Changing an antibody against an RNA recognition motif of Mrd1

The target is an RNA recognition motif from multiple RNA-binding domain-containing protein 1 (Mrd1) of Kluyveromyces lactis.

Target sequence: VSIFIKNLNFSTTSQQLTEKFKPFNGFVVAQVKTKPDPKQPGKTLSMGFGFAEFKTKEQANAVISAMEGTILDGHKLQLKLSHR

Starting antibody Fv: VH: EVQLQQSGAELVKPGASVKISCKASGYDITEYPMNWVKQSRGKSLEWIGYIFAEYDDENYNQRFKGKATLTVDKSSSTAYIQLNSLTSEDSAVYYCARMSDYQSYAMAYWGQGTSVTVSS VL: DIVMTQTTSSLSASLGDRVTISCRASQDISNYLNWYQQKPDGTVKLLLYYAKDLQSGVPSRFSGSGSGTDYSLTISNLEPEDIATYYCQQGYTLPLTFGGGTKLEIK

Co-folded model of the target and the binder:
Amino acid sequence: VSIFIKNLNFSTTSQQLTEKFKPFNGFVVAQVKTKPDPKQPGKTLSMGFGFAEFKTKEQANAVISAMEGTILDGHKLQLKLSHR
Amino acid sequence: EVQLQQSGAELVKPGASVKISCKASGYDITEYPMNWVKQSRGKSLEWIGYIFAEYDDENYNQRFKGKATLTVDKSSSTAYIQLNSLTSEDSAVYYCARMSDYQSYAMAYWGQGTSVTVSS
Amino acid sequence: DIVMTQTTSSLSASLGDRVTISCRASQDISNYLNWYQQKPDGTVKLLLYYAKDLQSGVPSRFSGSGSGTDYSLTISNLEPEDIATYYCQQGYTLPLTFGGGTKLEIK
């Protein structure tokens, strides 16, 4: 079950996202979505959103309740369940 | 190269509905949100909303709720806006525009625009 | 909603001039401001995002400045292809909103 996470600072990495969500029961994986950097071939830029996957919908909802509106790298996180 | 190709001009009667298409090429339409923007003759640009169908994230300008419905057909790489219960106030050029990201909300690629004329 | 104001609705200038177009937000938008060029044929292009960052393929004679509520687009060394209407747009909060536009004409 996937959580859609938006309003990420461009500097927030997949590693930082993982460390933030890993302590919750049922954690599987977290990633920041990226796009190609037009100014630096072979490099990527953050798209300002990502996802975190959990084993059950109940676990994902608990995470959303706990993390909605918390600050990461100066930005308030916005979370919702995703069909992804 | 990224391109957004919109359907042709529409001349319609009051009370009708119209559906405008925006075909995306050069990228996977599911990877970026698609905005729609209205421009009435001689007026500024007005944001209608966006749809990011891959993640079920969509937002409408409150002024267009009930007027506009945004959809994406992944298999044809086409975004659509449906406008209902048309009046002369809906006469405008309508643009699709790809959103770059959720931080800047910048629209880097635009369609050529579709003129809708509502006449009695 | 955040109101974006471009007080100058039209502006006339000569080739080679430096032109500055202003945009004011009704509240602090923390540099979440984008600039667009609309040519007379209706073609729209992104020029700048995040107040000052130049979009790929846009000439360096375009630049942005400002912070908080007050922002500016500067076009140096004005060229014939710069005949257009310029719009600012805030990306700070939904709904996204545009300024009224500044039409630039060449004398």

The site spans strands bearing Phe4, Lys6, Lys35, Phe49, Phe51, His75 and Lys80, and loops bearing Phe10, Met47 and Arg84. Numbering is sequential along each chain. Antibody residues are marked heavy or light; unmarked residues are the target's.

All structures and binding effects here are computed, and none is measured. Each mutant is made from the baseline, the best design so far, and compared with it.

1. What happens to predicted binding with heavy Y55F + heavy D101M + light L54N? It stays about the same. In a shifted pose, heavy Phe55 in CDR-H2 keeps Phe4 and Arg84 and exchanges Phe49 for Lys33 and Ser82. Heavy Met101 in CDR-H3 leaves Phe10 and Met47 and replaces a salt bridge to Lys35 with packing. Light 54 stays peripheral. New packing by other heavy residues on Phe4 and Phe49 may offset the losses. The starting design remains the baseline.

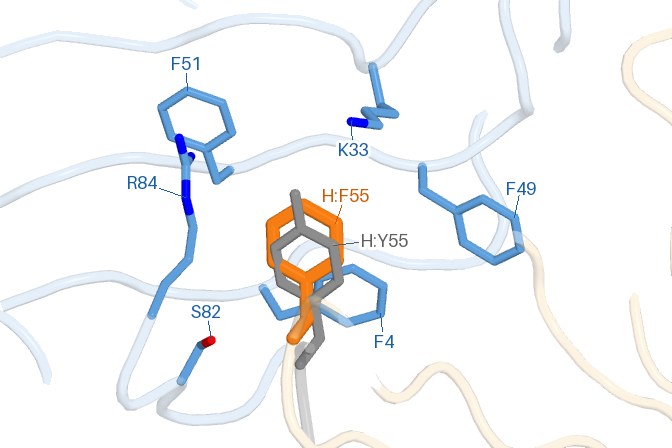
Heavy Y55F near target Phe4, Phe49 and Arg84, with the old side chain gray, the new one orange and target residues blue. Dashes in these pictures mark polar contacts in a single prediction; the discussion ignores those that don't recur across predictions.

2. Heavy D56N + heavy D57R would impair recognition: true? True, and severely, by prediction; no reliable pose emerges. In the baseline's CDR-H2, heavy Asp56 hydrogen-bonds to Lys80 and His83, and heavy Asp57 forms salt bridges with Lys6 and Lys80. An arginine facing two lysines probably turns attraction into repulsion, though neither change is tested alone.

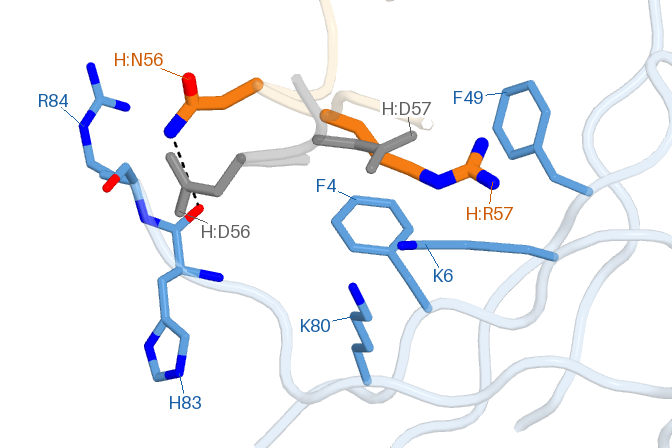
Heavy D57R + heavy D56N near target Lys6, Lys80 and His83.

3. Does heavy Y32A + heavy F52L + heavy Y55N gain or lose predicted affinity? It loses a great deal, and its placement becomes uncertain. Three rings disappear: heavy Tyr32 in CDR-H1 from Lys35 and Met47, heavy Phe52 from Phe49, and heavy Tyr55 from Phe4, Phe49 and Arg84. The smaller replacements probably cover these surfaces poorly.

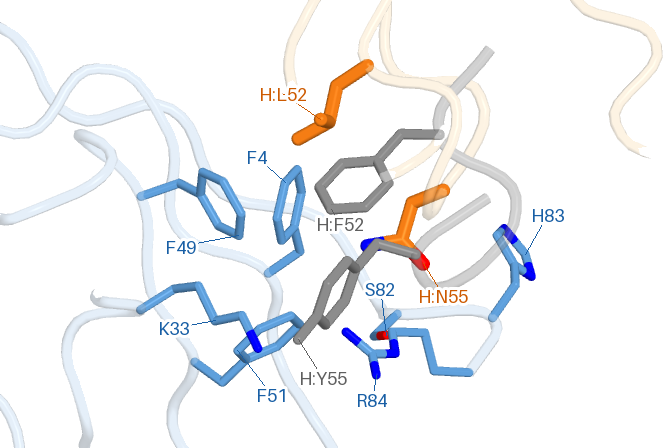
Heavy Y55N + heavy F52L near target Phe4, Phe49 and Phe51.

4. What is expected of heavy Y55W + heavy Q103N? Binding likely improves. Heavy Trp55 keeps the tyrosine's partners and adds Phe51 and Ser82, suggesting that a broader ring suits this aromatic patch. In CDR-H3, heavy Asn103 moves a hydrogen bond from the backbone of Phe10 to that of Leu8, still touching Phe10 but leaving His75. The changes share the credit, and the mutant becomes the baseline.

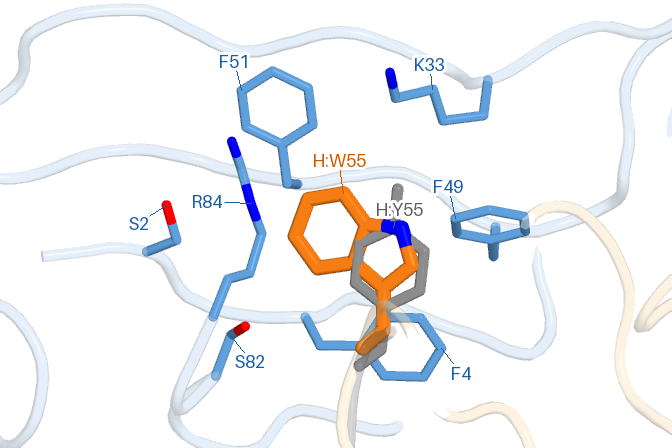
Heavy Y55W near target Phe4, Phe49, Phe51 and Ser82.

5. Is heavy E31V + heavy S100T + light Y49W a stronger or weaker binder? A weaker one, in the model. Heavy 31 only grazes Met47 either way, heavy Thr100 keeps the backbone hydrogen bond to Lys35, and framework light 49 loses a faint contact with Lys39. Heavy Tyr32 also comes off Lys35, which may contribute, but the contacts single out no change.

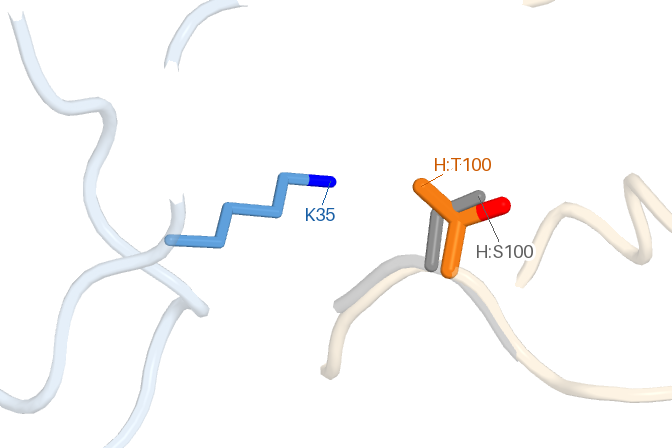
Heavy S100T beside target Lys35.

6. Suppose we introduce heavy N103S + light Y32Q + light T93L: what happens? Predicted binding increases. Heavy Ser103 hydrogen-bonds to the backbones of both Leu8 and Phe10, so a short hydroxyl side chain seems to fit this loop. Light Gln32 in CDR-L1 keeps its His75 contacts and adds a hydrogen bond to Asn7. Light Leu93 in CDR-L3 just brushes Lys76. Heavy Ser104 gains packing on Phe10, while heavy Ser100 loses its bond to Lys35. All three changes enter the baseline.

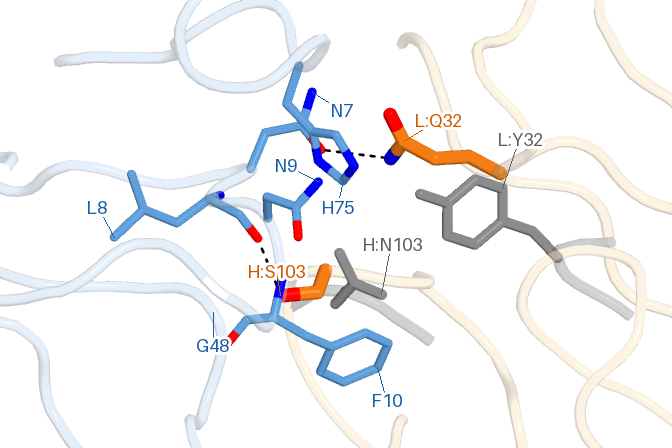
Heavy N103S + light Y32Q near target Asn7, Leu8, Phe10 and His75.

7. Is it true that heavy S100Y would impair recognition? Yes, predicted recognition falls sharply. The serine only skims Met47 and the tyrosine only skims Lys35, but heavy Ser104 loses its packing on Phe10. The bulky ring may disturb the shape of CDR-H3 while gaining little for itself.

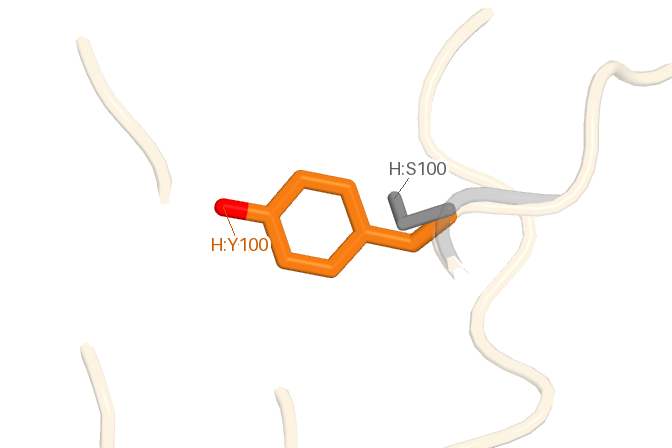
Heavy S100Y, with no target residue close enough to draw.

8. Does heavy A53V + heavy D56S + heavy S104Y gain or lose affinity? It is predicted to lose heavily. Heavy Val53 gives up a marginal Arg84 contact, and heavy Ser56 keeps the backbone bond to Lys80. Heavy Tyr104 leaves Phe10 for Lys6 and Phe49, the pose shifts, and heavy Asp101 also leaves Phe10. The new packing apparently cannot make up for a disturbed fit around that ring.

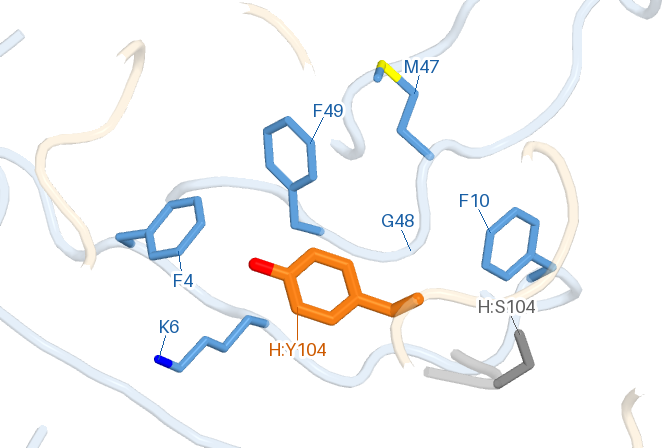
Heavy S104Y near target Lys6, Phe10 and Phe49, with the baseline laid onto the mutant's pose.

9. How should heavy Y32K + heavy Y105G compare with the baseline? Binding is likely much impaired, with no dependable pose. Heavy Tyr32 rests on Met47 in the baseline, while heavy Tyr105 in CDR-H3 lies against Asn7 and hydrogen-bonds to Gln78. Lysine brings positive charge near Lys35, and glycine removes a side chain and may loosen the loop. Either could be responsible.

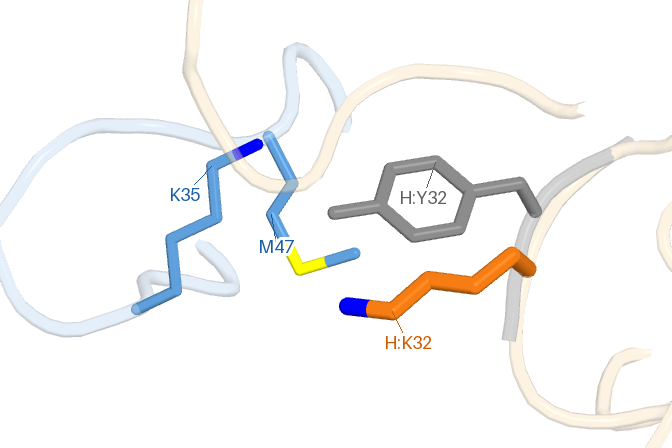
Heavy Y32K near target Lys35 and Met47.

10. Which describes heavy W55Y + heavy Y102F + light Q32Y, stronger or weaker? Far weaker, as computed. Heavy Tyr55 holds Phe4 and Phe49 but loses Lys33, Phe51 and Arg84. Heavy Phe102 in CDR-H3 loses Phe4 and a backbone bond to Asn7, and light Tyr32 also loses a bond to Asn7. Each change looks modest, but together they thin the interface in several places.

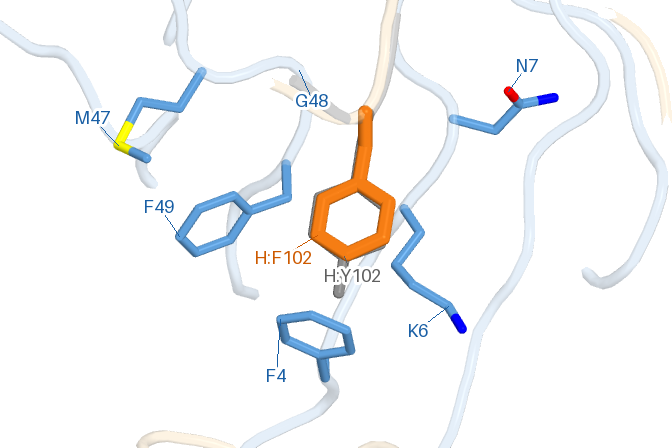
Heavy Y102F near target Phe4, Lys6, Asn7 and Phe49.

11. What does heavy Y50P do to binding? Predicted binding drops steeply, and no pose is trustworthy. Heavy Tyr50, at the start of CDR-H2, makes only light contact with Lys6 in this baseline, too little to explain the drop. Proline lacks a backbone NH and may distort the strand supporting the loop.

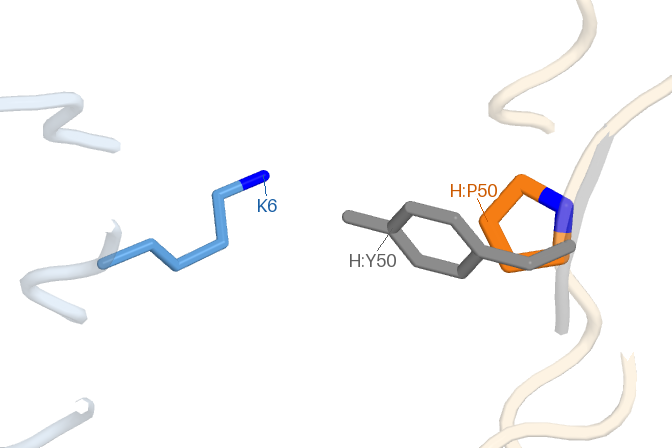
Heavy Y50P near target Lys6, with the mutant laid onto the baseline's pose.

12. True or false: heavy D101W + heavy S104Y would impair recognition? True; the predicted loss is large and the pose unresolved. Heavy Asp101 and heavy Ser104 both sit against Phe10, the aspartate also against Met47. Two large rings probably crowd this space. Tyrosine at heavy 104 also features in mutant 8, but is never isolated.

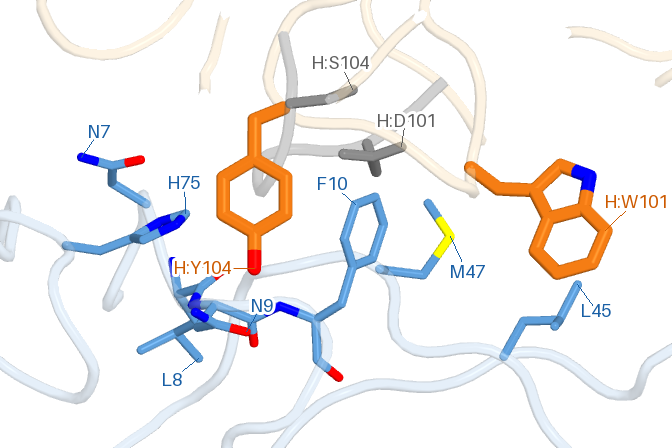
Heavy D101W + heavy S104Y near target Phe10 and Met47, with the mutant laid onto the baseline's pose.

13. Is affinity gained or lost with heavy A108D? It is gained, by prediction. Neither residue at this CDR-H3 position makes lasting contact with the target. Elsewhere, heavy Glu54 swaps a backbone bond to Arg84 for a salt bridge, heavy Ser100 regains Lys35, and light Ser56 meets Pro38, while contacts with Lys33 and Gly74 lapse. The effect seems indirect, perhaps through loop shape or attraction to a lysine-rich surface. Heavy Asp108 joins the baseline.

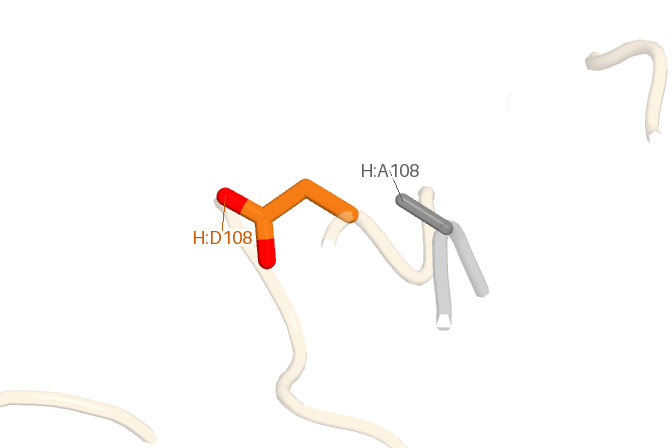
Heavy A108D, with no target residue near enough to show.

14. What binding outcome is expected for heavy Y102Q? Likely a major impairment, and the model finds no convincing pose. Heavy Tyr102 packs against Phe4, Lys6, Gly48 and Phe49, and its backbone pairs with that of Met47. Glutamine could make the same backbone bond, so the loss probably lies in the side chain's packing.

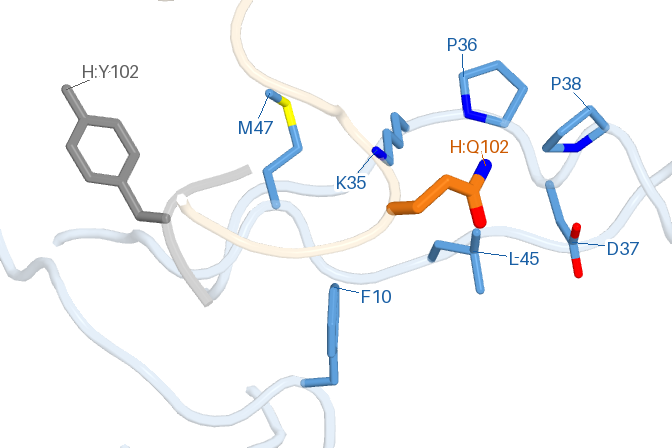
Heavy Y102Q near target Phe10, Lys35 and Met47, with the mutant laid onto the baseline's pose.

15. Does heavy Y32H bind more strongly or more weakly? Much more weakly, in the prediction. Tyrosine spans Lys35 and Met47, whereas histidine keeps only Met47. The smaller, more polar ring seems a poor substitute against these long side chains.

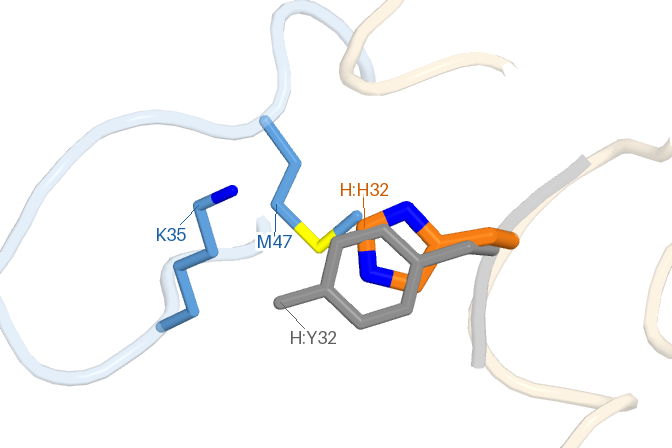
Heavy Y32H beside target Lys35 and Met47.

16. If we introduce heavy Y32T, what happens? Predicted binding decreases. Threonine loses Lys35 and hardly reaches Met47; light Ser56 leaves Pro38, while light Gln32 gains a bond to Asn7. Lost tyrosine packing fits both single changes here, but does not explain why threonine costs less than histidine.

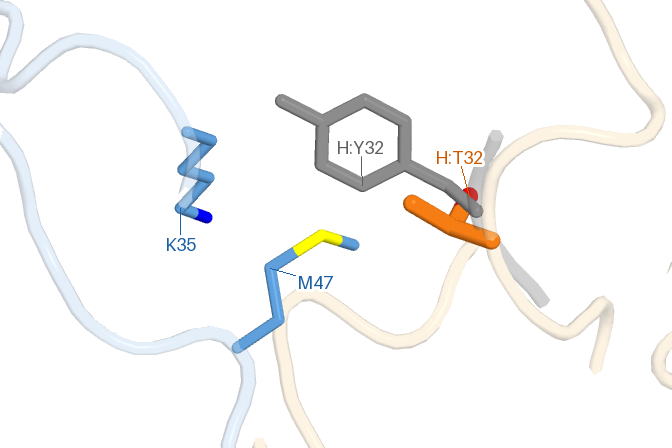
Heavy Y32T beside target Lys35 and Met47.

17. Would heavy Y102F + heavy Y105F + light Y50R impair recognition? Yes, greatly, in a model that adopts a different pose. Heavy Phe102 keeps only Phe4 and Phe49, and heavy Phe105 moves from near Asn7 to Lys33, Met47 and Phe49. In CDR-L2, light Arg50 abandons the tyrosine's packing on Phe10 and His75 and its hydrogen bond to His75, pairing instead with target Glu53. These new contacts apparently do not replace the old arrangement.

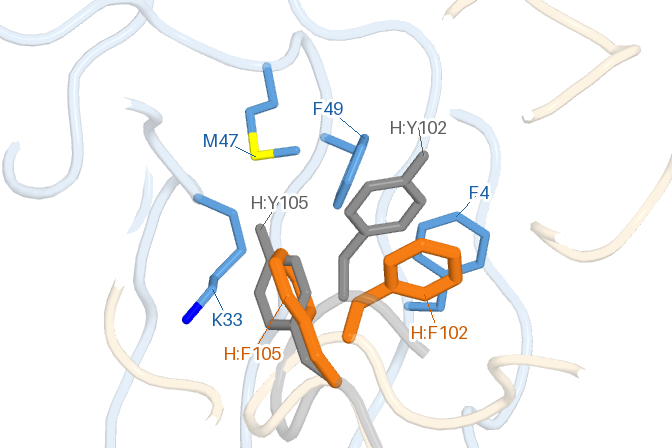
Heavy Y102F + heavy Y105F near target Phe4, Met47 and Phe49, with the baseline laid onto the mutant's pose.

18. Does heavy W55F + light Q32Y + light S56K gain or lose affinity? The computed loss is large. Heavy Phe55 covers the three phenylalanines but misses Ser82 and Arg84, and heavy Glu54 loses its salt bridge. Light Tyr32 gains a hydrogen bond to His75 as light Tyr50 loses hold of it; light Lys56 still touches Pro38. Phenylalanine at heavy 55 is tolerated in mutant 1, but there it replaces tyrosine, with different accompanying changes.

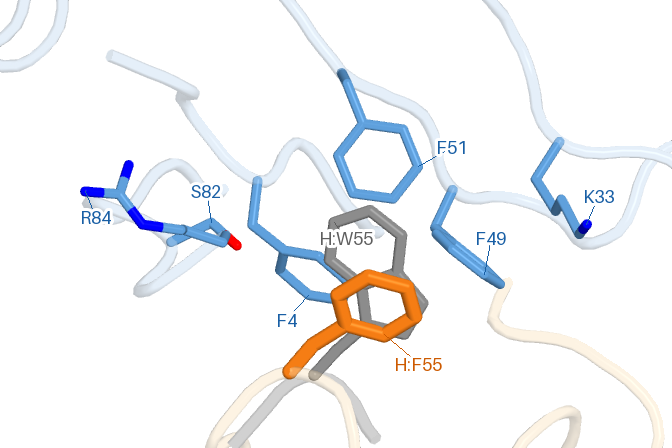
Heavy W55F near target Phe4, Phe49, Phe51 and Arg84.

The best design is mutant 13, which differs from the start by heavy Y55W + heavy Q103S + heavy A108D + light Y32Q + light T93L. Its predicted binding is far better, and its interface is modelled with confidence.

Final sequence: VH: EVQLQQSGAELVKPGASVKISCKASGYDITEYPMNWVKQSRGKSLEWIGYIFAEWDDENYNQRFKGKATLTVDKSSSTAYIQLNSLTSEDSAVYYCARMSDYSSYAMDYWGQGTSVTVSS VL: DIVMTQTTSSLSASLGDRVTISCRASQDISNQLNWYQQKPDGTVKLLLYYAKDLQSGVPSRFSGSGSGTDYSLTISNLEPEDIATYYCQQGYLLPLTFGGGTKLEIK

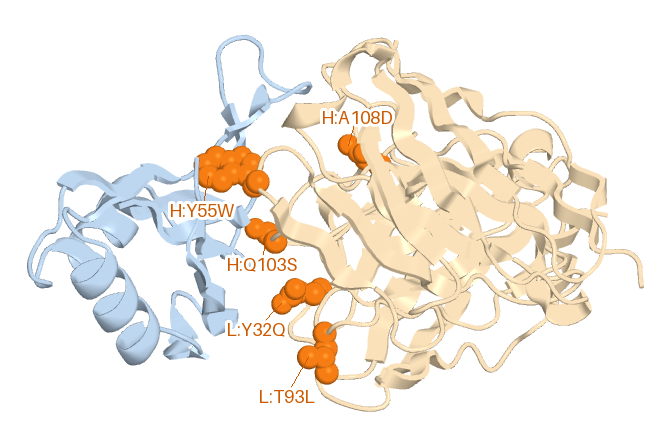
The final complex, with the target pale blue, the antibody pale orange and side chains that differ from the start as orange spheres.

The predictions favor broad aromatic side chains on the target's strands: tyrosine at heavy 102 against Phe4 and Phe49, phenylalanine at heavy 52 on Phe49, and tryptophan at heavy 55 reaching Phe51 and Arg84. They also favor tyrosine at heavy 32 across Lys35 and Met47. Acidic residues suit the basic surroundings, with heavy Asp57 between Lys6 and Lys80, heavy Glu54 at Arg84, and heavy Asp108 helping without direct contact. Around Phe10, they favor small polar residues at heavy 101, 103 and 104, with light Tyr50 and light Gln32 holding His75.

They disfavor replacing heavy Tyr32 or heavy Tyr102, proline at heavy 50 and tyrosine at heavy 100. Positive charge at heavy 57, large rings at heavy 101 and 104, and a smaller residue at heavy 55 also look best avoided, though that evidence comes only from combined changes.